The target is a DUF6894 domain-containing protein from Hyphomicrobiales.

Target sequence: MKRYYFDLYNGDGLVSDENGQLFESPEQARAEAIRILHDIARDEMPDRDLVKITLKMRDTGGTQVLEASLTLNAAWTA

Starting antibody Fv, with heavy (HC) and light (LC) chains each numbered sequentially: VH: QVQLQQSRAELARPGASVKMSCKASGYGFRGGFIQWVKQRPGQALEWIGYIIMAMNAVKNNQKFKDKATLTADKSSSTAYMQLSSLTSDDSAVYYCARGKSRRIYWGQGTTLTVSS VL: DIVLTQSPAILSVTPGDSVSLSCRASQSVDNKLHWYQQRSHESPRLLITYASELASGIPSRFSGNGSGTDFTLNINSVETEDFGMYFCQQTEQLPYTFGGGTKLEIK

Structure prediction before any mutation:
Amino acid sequence: MKRYYFDLYNGDGLVSDENGQLFESPEQARAEAIRILHDIARDEMPDRDLVKITLKMRDTGGTQVLEASLTLNAAWTA
Amino acid sequence: QVQLQQSRAELARPGASVKMSCKASGYGFRGGFIQWVKQRPGQALEWIGYIIMAMNAVKNNQKFKDKATLTADKSSSTAYMQLSSLTSDDSAVYYCARGKSRRIYWGQGTTLTVSS
Amino acid sequence: DIVLTQSPAILSVTPGDSVSLSCRASQSVDNKLHWYQQRSHESPRLLITYASELASGIPSRFSGNGSGTDFTLNINSVETEDFGMYFCQQTEQLPYTFGGGTKLEIK
Repeated sequence: MKRYYFDLYNGDGLVSDENGQLFESPEQARAEAIRILHDIARDEMPDRDLVKITLKMRDTGGTQVLEASLTLNAAWTA
Repeated sequence: QVQLQQSRAELARPGASVKMSCKASGYGFRGGFIQWVKQRPGQALEWIGYIIMAMNAVKNNQKFKDKATLTADKSSSTAYMQLSSLTSDDSAVYYCARGKSRRIYWGQGTTLTVSS
Repeated sequence: DIVLTQSPAILSVTPGDSVSLSCRASQSVDNKLHWYQQRSHESPRLLITYASELASGIPSRFSGNGSGTDFTLNINSVETEDFGMYFCQQTEQLPYTFGGGTKLEIK
């Protein structure tokens, strides 16, 4: 079991979970990070705006071990 | 669809604390944003802050930093707001809202009355 | 904090009239300006998001325009259910802020 901490960058500045979450493996932590990003994206992403949201995962030593991003970019081409 | 059920009206004395709840239900809700807003009678809405339930992470309006504490219980899909050191200025309707901007759903409000 | 100033404070109209409500921001909020309706004793209801995007389930008689600091909510042919409070909100910068509102009332 290892504890990982999630940091969200969503345009409002840094939003962090200071308590962290316990996982049996880094792969389970990565899967949860991606799931969190999807849950947040439903609330963050407008249809028309250019939006990037980034979730970073830190280990107990403070080292960033994962970064995941979703970007919406829409432009008329004709 | 997403629905929000807020806790019942509260009557409190000055100096006390109260804790309100906002329970989310419906399809797809697991870890999004719950926002809190204050509305005094006849006045503008004030944004208190939000909590991201998936991360249990909070952003507060600095005006409310020492007044309101936002927490959540992800397993019950319930967000909480505790108001401390109550004064008559805290008498208001408090709304929670799920989501941001385009995908926002509002609770029915909880009325707090602070009187001696 | 970004201050949103709404005008007029009160707008008295007859059903069937068309009206425009103003919201002015103290600094640019780009397009992150949203309009809400609030009837007596009800929760806020989102009408327009991102200045001009009609929210789900909102009648097409409502429309919005503007960007930066000057925004307008239009109601074409007011209906009896439209009376109540209207307010704008910006989400460009924390803390999110709301305007003081315009009361739409029957003449």

All structures and binding effects here are computed, not measured.

## Round 1

The mutations are HC A57L + LC E53D. HC Ala57 in CDR-H2 grazes target Val15, Ser16 and Asp17, while LC Glu53 in CDR-L2 lies near the like-charged target Asp47. Should the pair be adopted, the target is predicted to be held more tightly, so this becomes the current lead.

HC Leu57 rests against target Asp17, and the shorter LC Asp53 stays clear of the target. The binder resettles, bringing HC Tyr27 onto target Arg42. Added packing, relieved repulsion or both may explain the gain.

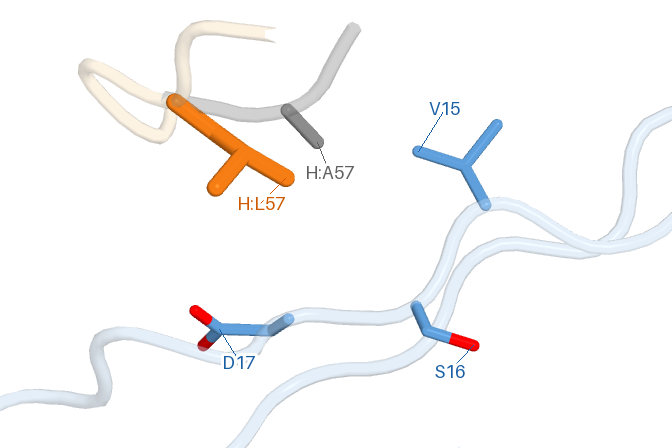
HC A57L beside target Val15, Ser16 and Asp17, with the old side chain gray, the new one orange and target residues blue. In every panel, a dashed line is a polar contact in that particular model; the text goes by what most predictions agree on, which may be fewer bonds.

## Round 2

HC F29I + G31N alters CDR-H1, where Phe29 brushes target Asp43 and Gly31 makes a backbone hydrogen bond to it. Carrying both, the binder is predicted to bind worse than the current lead.

HC Ile29 loses contact, and Asn31 hydrogen-bonds to target Asp39 instead. The binder moves and HC Arg30 also loses its backbone bond to target Asp43, which may outweigh the new bond.

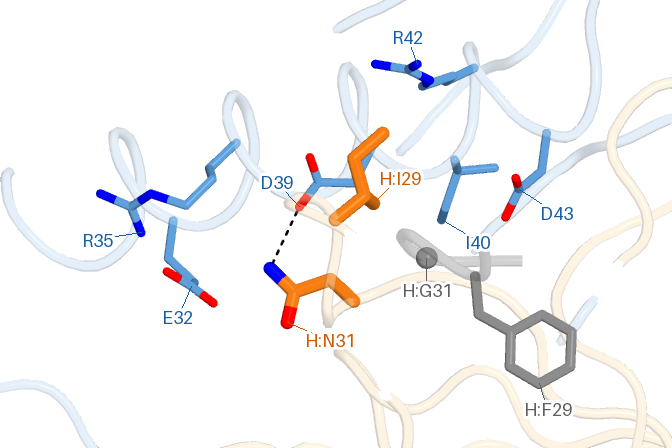
HC F29I + G31N near target Asp39, Arg42 and Asp43.

## Round 3

In HC G31E + K100R, the outgoing Gly31 bonds to target Asp43, and Lys100 in CDR-H3 lies against target Asp12. My reading of the prediction is that the pair weakens binding greatly.

HC Arg100 forms a salt bridge with target Glu44, but HC Glu31 places a negative charge beside target Asp39. The backbone bonds from HC 30 and 31 to target Asp43 disappear. Repulsion from this acidic helix is a plausible cost.

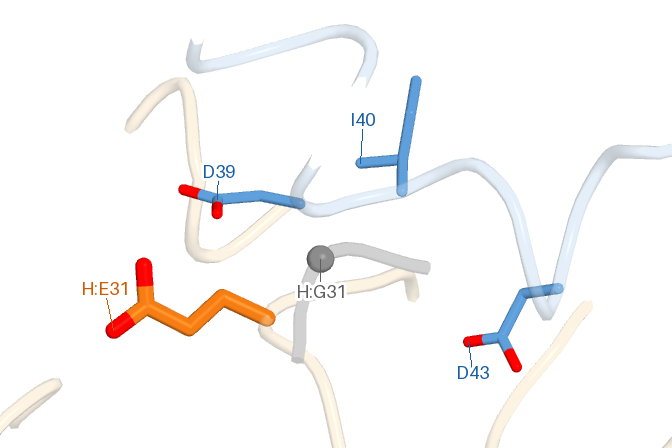
HC G31E with target Asp39, Ile40 and Asp43.

## Round 4

HC A54M + R103M replaces Ala54 in CDR-H2, which nestles against target Ile36 and Ile40, and Arg103 in CDR-H3, which hydrogen-bonds to the target's Met45 backbone. With these adopted, the modelled hold on the target is weaker.

HC Met54 spreads over target Arg35, Ile36 and Asp39 and bonds through its backbone to target Gln21, while HC Met103 makes no lasting contact. The extra bulk may push the binder out of position, though the lost arginine bond could matter too.

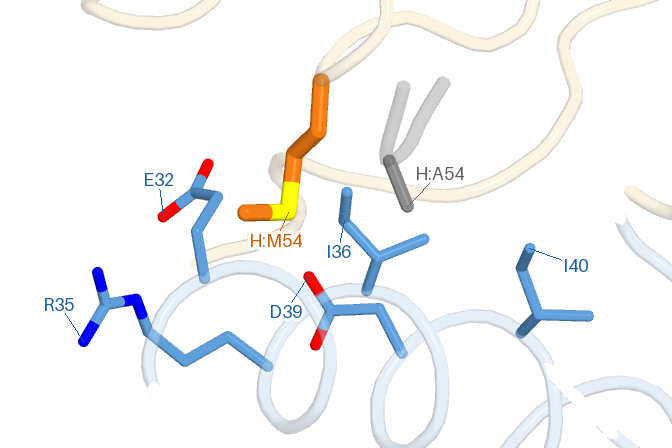
HC A54M against target Arg35, Ile36, Asp39 and Ile40.

## Round 5

HC A54G + G99R removes the Ala54 methyl from target Ile36 and Ile40 and enlarges Gly99, a CDR-H3 residue skimming target Glu44. The resulting binder is expected to bind far worse than the current lead.

HC Arg99 gains a salt bridge to target Glu44, but HC Gly54 only grazes target Gln21, and the binder shifts. With methionine also faring poorly, alanine may be the size that fits, although neither substitution is tested alone.

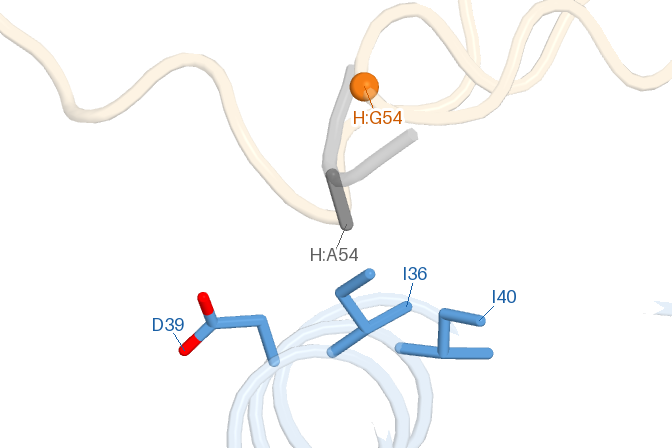
HC A54G with target Ile36, Asp39 and Ile40.

## Round 6

Next is HC R30Q + L57K. Arg30 in CDR-H1 lies along target Asp39 and the like-charged Arg42, with a backbone bond to Asp43, and HC Leu57 touches target Asp17. The computation suggests that the pair weakens binding sharply.

HC Lys57 makes salt bridges with target Asp17 and Glu18, but HC Gln30 keeps only slight contact with target Asp39. As the binder moves, HC Gly31 releases target Asp43. Exposed salt bridges often repay little and may not cover these losses.

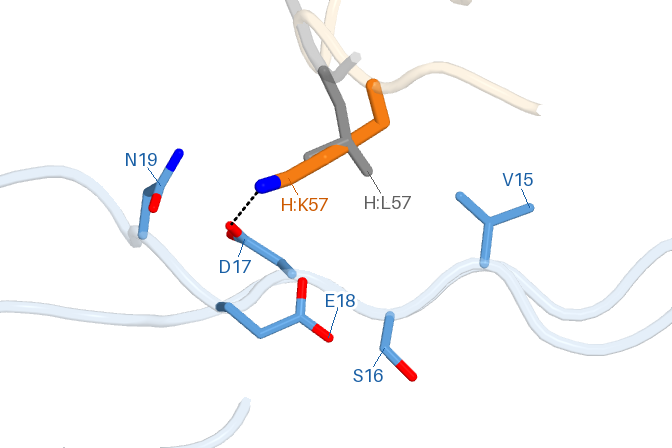
HC L57K beside target Val15, Asp17 and Glu18.

## Round 7

HC F29Y + G32Y changes two CDR-H1 neighbors of target Asp43: Phe29 touches it lightly, and Gly32 bonds to it through the backbone. Should both be adopted, the predicted grip loosens.

HC Tyr32 keeps that bond and adds packing, while Tyr29 skims target Arg42. HC Tyr27 leaves target Arg42, and HC Phe33 leaves target Val15. The larger side chains may disturb the loop around them.

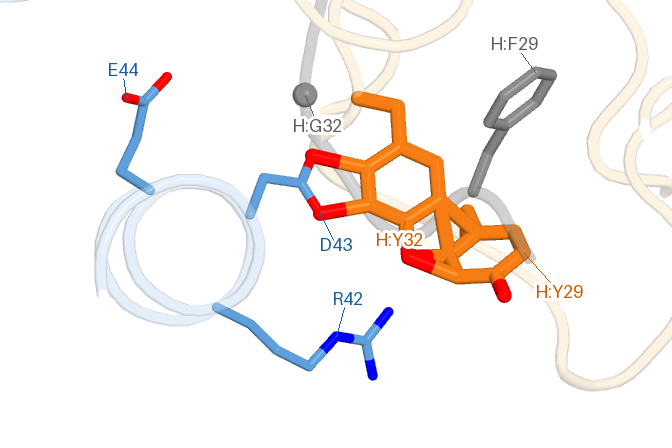
HC F29Y + G32Y near target Arg42, Asp43 and Glu44.

## Round 8

HC R30L + LC K32R swaps HC Arg30, which spans target Asp39, Arg42 and Asp43, and LC Lys32 in CDR-L1, which just reaches target Asp12. Carrying these, the binder falls below the current lead in predicted binding.

HC Leu30 merely brushes target Asp39, and LC Arg32 presses against the like-charged target Arg48. The binder reorients, and HC Gly31 and Gly32 lose their bonds to target Asp43. Either the repulsion or the displaced loop could be responsible.

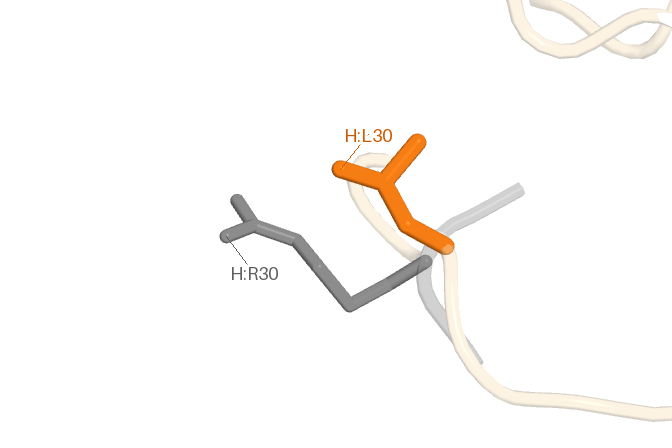
HC R30L with the old binder overlaid on the new pose and no target residue near enough to draw.

## Round 9

HC R30A + K100N takes Arg30 away from target Asp39, Arg42 and Asp43, and HC Lys100 away from target Asp12. My reading is that predicted binding is about unchanged, and the current lead stays.

Both new residues touch the target only faintly, while HC Ser101 gains a backbone bond to target Asp12. HC Arg30 thus appears dispensable in this pairing, perhaps because the binder keeps its position, unlike with glutamine or leucine.

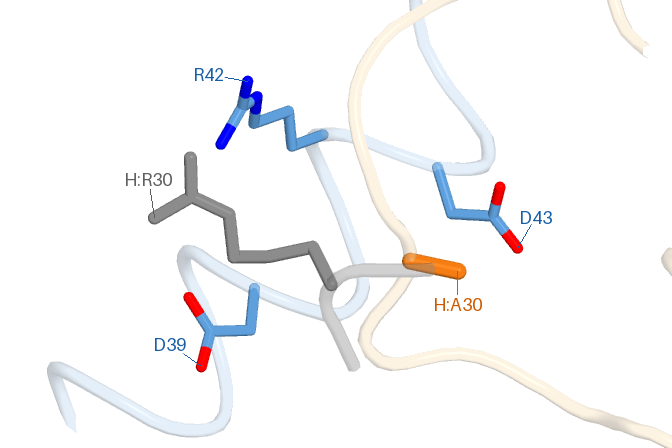
HC R30A with target Asp39, Arg42 and Asp43.

## Round 10

The pair is HC F33L + LC K32H. HC Phe33 in CDR-H1 sits against target Leu8, Val15 and Glu44, with a backbone bond to Glu44, and LC Lys32 grazes target Asp12. If both are adopted, the target is expected to be held more weakly.

Neither replacement keeps a stable contact, and HC Ile52 comes off target Ile40. Leucine is hydrophobic but probably lacks the ring's reach to this nonpolar patch.

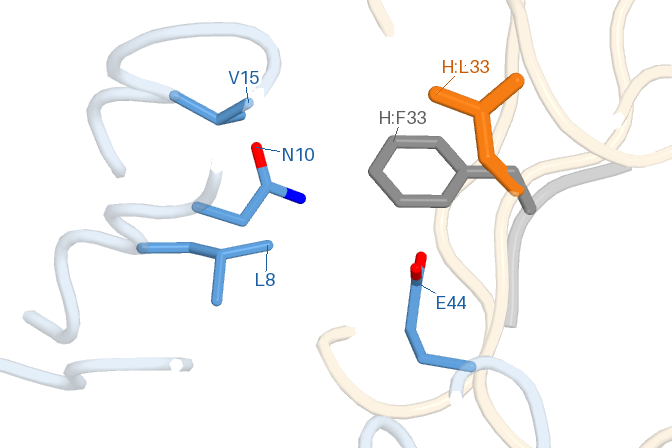
HC F33L facing target Leu8, Asn10, Val15 and Glu44.

## Round 11

HC F29I + F33H replaces Phe29, at the edge of target Asp43, and Phe33, which covers target Leu8, Val15 and Glu44. With this pair, the binder is modelled to bind far worse than the current lead.

HC Ile29 is out of contact. His33 makes a backbone bond to target Asp43, but HC Arg30 and Gly31 lose theirs. A smaller, polar ring seems a poor substitute on the hydrophobic patch.

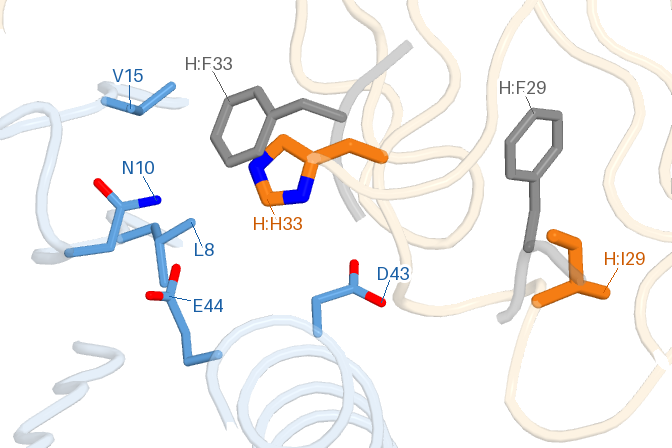
HC F29I + F33H near target Leu8, Val15, Asp43 and Glu44.

## Round 12

In HC G32L + F33Y, the outgoing Gly32 bonds to target Asp43 and HC Phe33 contacts target Leu8, Val15 and Glu44. The prediction is that these mutations weaken binding greatly.

HC Tyr33 hydrogen-bonds to target Asn10 and Glu44 and leans on Ile40 and Asp43, but leaves Leu8 and Val15. HC Leu32 loses the backbone bond, and the binder shifts. The new polar contacts apparently cannot make up for the original fit.

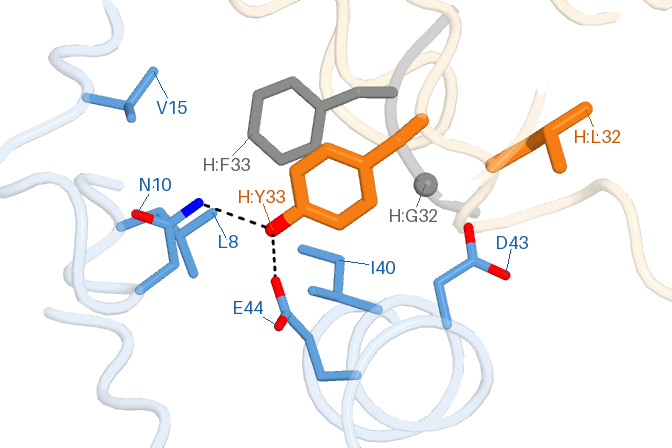
HC G32L + F33Y among target Leu8, Asn10, Val15, Ile40, Asp43 and Glu44.

## Round 13

HC R30N + K59H changes Arg30, on target Asp39, Arg42 and Asp43, and HC Lys59 in CDR-H2, which hydrogen-bonds to the target's Ser16 backbone. Should they be adopted, the computed hold is much weaker.

HC Asn30 scarcely reaches target Asp39, and HC His59 trades the hydrogen bond for contact with target Val15. The binder moves, pulling HC Gly31 and Gly32 off target Asp43. Losing anchors on both helix and strand may explain the large drop.

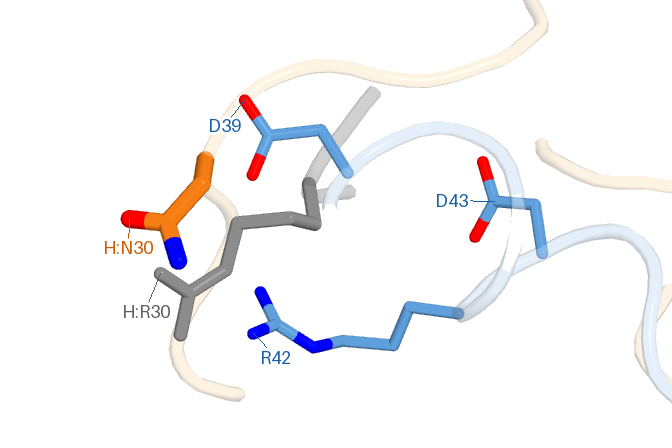
HC R30N with target Asp39, Arg42 and Asp43.

## Round 14

HC F29H + R30Y replaces Phe29, lightly touching target Asp43, and HC Arg30, lying across target Asp39, Arg42 and Asp43. Carrying both, the binder is predicted to fall far below the current lead.

HC His29 has no lasting contact, while Tyr30 settles further along the helix, on target Glu32, Arg35 and Asp39, hydrogen-bonding to Glu32. This relocation probably costs more than it brings, as HC Gly31 leaves target Asp43 and HC Ala54 leaves target Ile40.

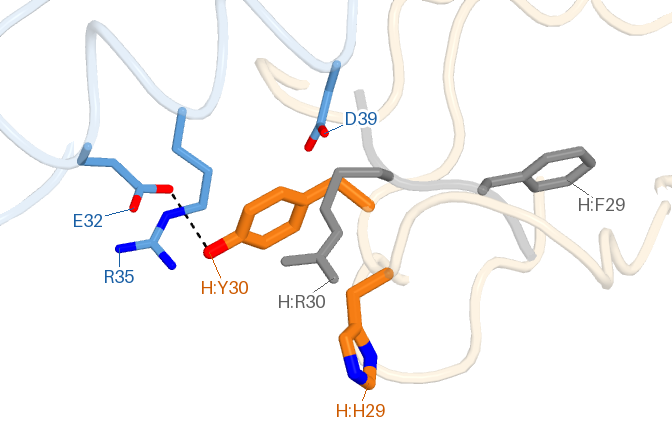
HC F29H + R30Y near target Glu32, Arg35 and Asp39, with the old binder overlaid on the new pose.

## Round 15

HC M53A + G99P alters Met53 in CDR-H2, which has no regular target contact, and Gly99, which skims target Glu44. My reading of the model is that the pair strengthens binding, and it becomes the current lead.

Neither new residue engages the target. Nearby, HC Ala54 gains target Asp39, HC Met55 gains target Leu8 and HC Leu57 gains target Val15, although HC Tyr27 leaves target Arg42. The benefit is probably indirect: proline may stiffen CDR-H3, or alanine may let CDR-H2 settle closer.

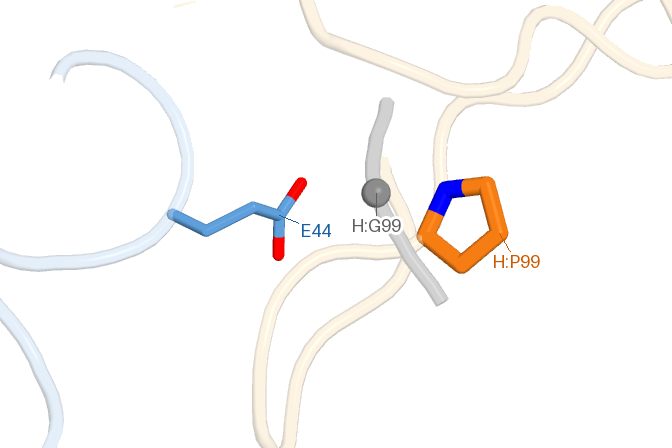
HC G99P near target Glu44.

## Round 16

HC Y27V + S101D replaces Tyr27 in CDR-H1, now clear of the target, and Ser101 in CDR-H3, which grazes target Asp47 and Arg48. With both adopted, the target is predicted to be held more tightly, making this the current lead.

HC Val27 stays clear, and Asp101 only brushes target Asp47. HC Arg30 recovers its backbone bond to target Asp43, while HC Lys100 loses a bond to that residue. These contacts do not clearly explain the gain.

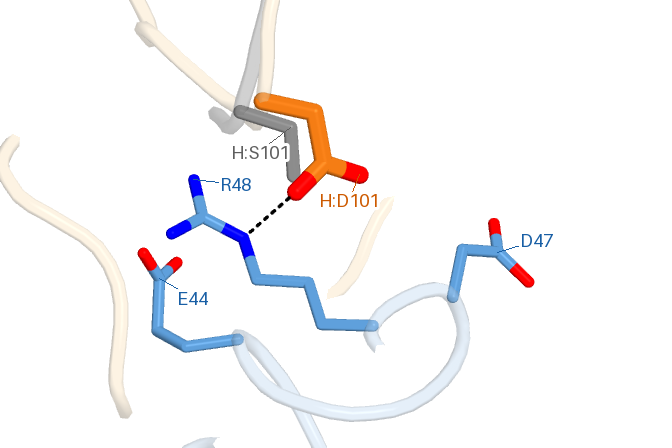
HC S101D near target Glu44, Asp47 and Arg48.

## Round 17

HC F29I + D101S changes Phe29 and restores serine at 101, positions in light contact with target Asp43 and Asp47 respectively. Carrying these, the binder is expected to bind worse than the current lead.

The contacts are essentially unchanged and offer no explanation. Every design replacing HC Phe29 has fared worse, so its ring may support the loop's shape, but the reversion could also contribute.

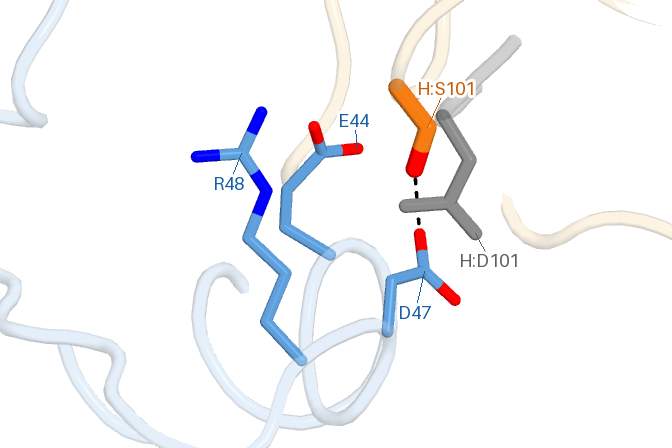
HC D101S near target Glu44, Asp47 and Arg48.

## Round 18

The mutations are HC R30Y + F33N. In the current lead, HC Arg30 has a salt bridge to target Asp39 and a backbone bond to Asp43, and HC Phe33 rests on target Val15. The computation indicates that the pair weakens binding greatly.

HC Tyr30 keeps the backbone bond and lies on target Asp39 and Arg42, but cannot form the salt bridge. HC Asn33 loses contact, and HC Lys59 drops its bond to target Ser16. Giving up charge pairing and hydrophobic contact together is the likely cost.

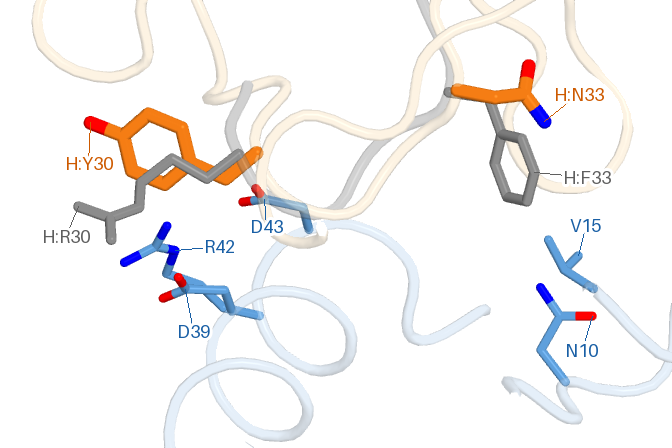
HC R30Y + F33N near target Asn10, Val15, Asp39, Arg42 and Asp43.

## Final design

The best design comes from round 16 and carries HC Y27V + M53A + A57L + G99P + S101D with LC E53D. It is predicted to bind far better than the start, with a confidently modelled interface.

Final sequence: VH: QVQLQQSRAELARPGASVKMSCKASGVGFRGGFIQWVKQRPGQALEWIGYIIAAMNLVKNNQKFKDKATLTADKSSSTAYMQLSSLTSDDSAVYYCARPKDRRIYWGQGTTLTVSS VL: DIVLTQSPAILSVTPGDSVSLSCRASQSVDNKLHWYQQRSHESPRLLITYASDLASGIPSRFSGNGSGTDFTLNINSVETEDFGMYFCQQTEQLPYTFGGGTKLEIK

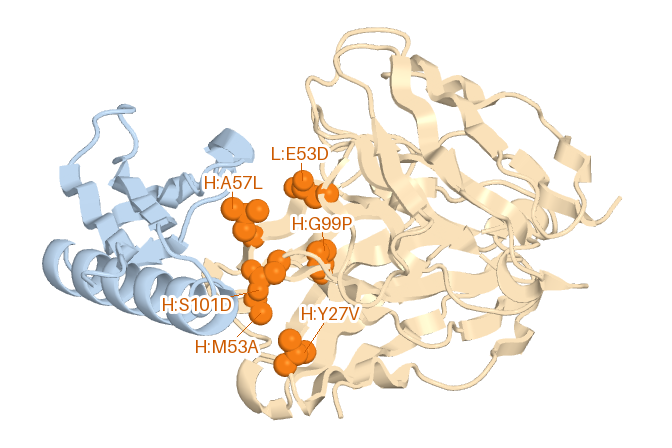
The final complex, with the target pale blue, the binder pale orange and side chains that differ from the start as orange spheres.

## What this target wants

The predictions favor hydrophobic contact between the target's helix and strands. HC Met55 reaches target Phe6, Leu8, Ile36 and Ile40, while HC Phe33 and Leu57 cover target Val15. Phenylalanine at HC 33, leucine at 57 and a small alanine at 54 are the preferred choices among those tried.

Around this core, they favor hydrogen bonds and selected charge pairs. The HC Arg30 and Gly31 backbones hold target Asp43, and HC Arg98 pairs with target Glu44. HC Arg30 also pairs with target Asp39, though alanine is tolerated in one combination. HC Lys59 bonds to target Ser16, and LC Lys32 and Tyr50 bond to target Asp12.

They disfavor replacing HC Phe29 or Phe33, enlarging HC Gly31 or Gly32, and placing like charges beside target Asp39 or Arg48. A new salt bridge does not rescue a design that loses its existing fit, whereas changes with little direct contact, such as those at HC 27, 53, 99 and 101, can accompany predicted gains. All mutations were made in pairs, so each single-position preference remains an inference.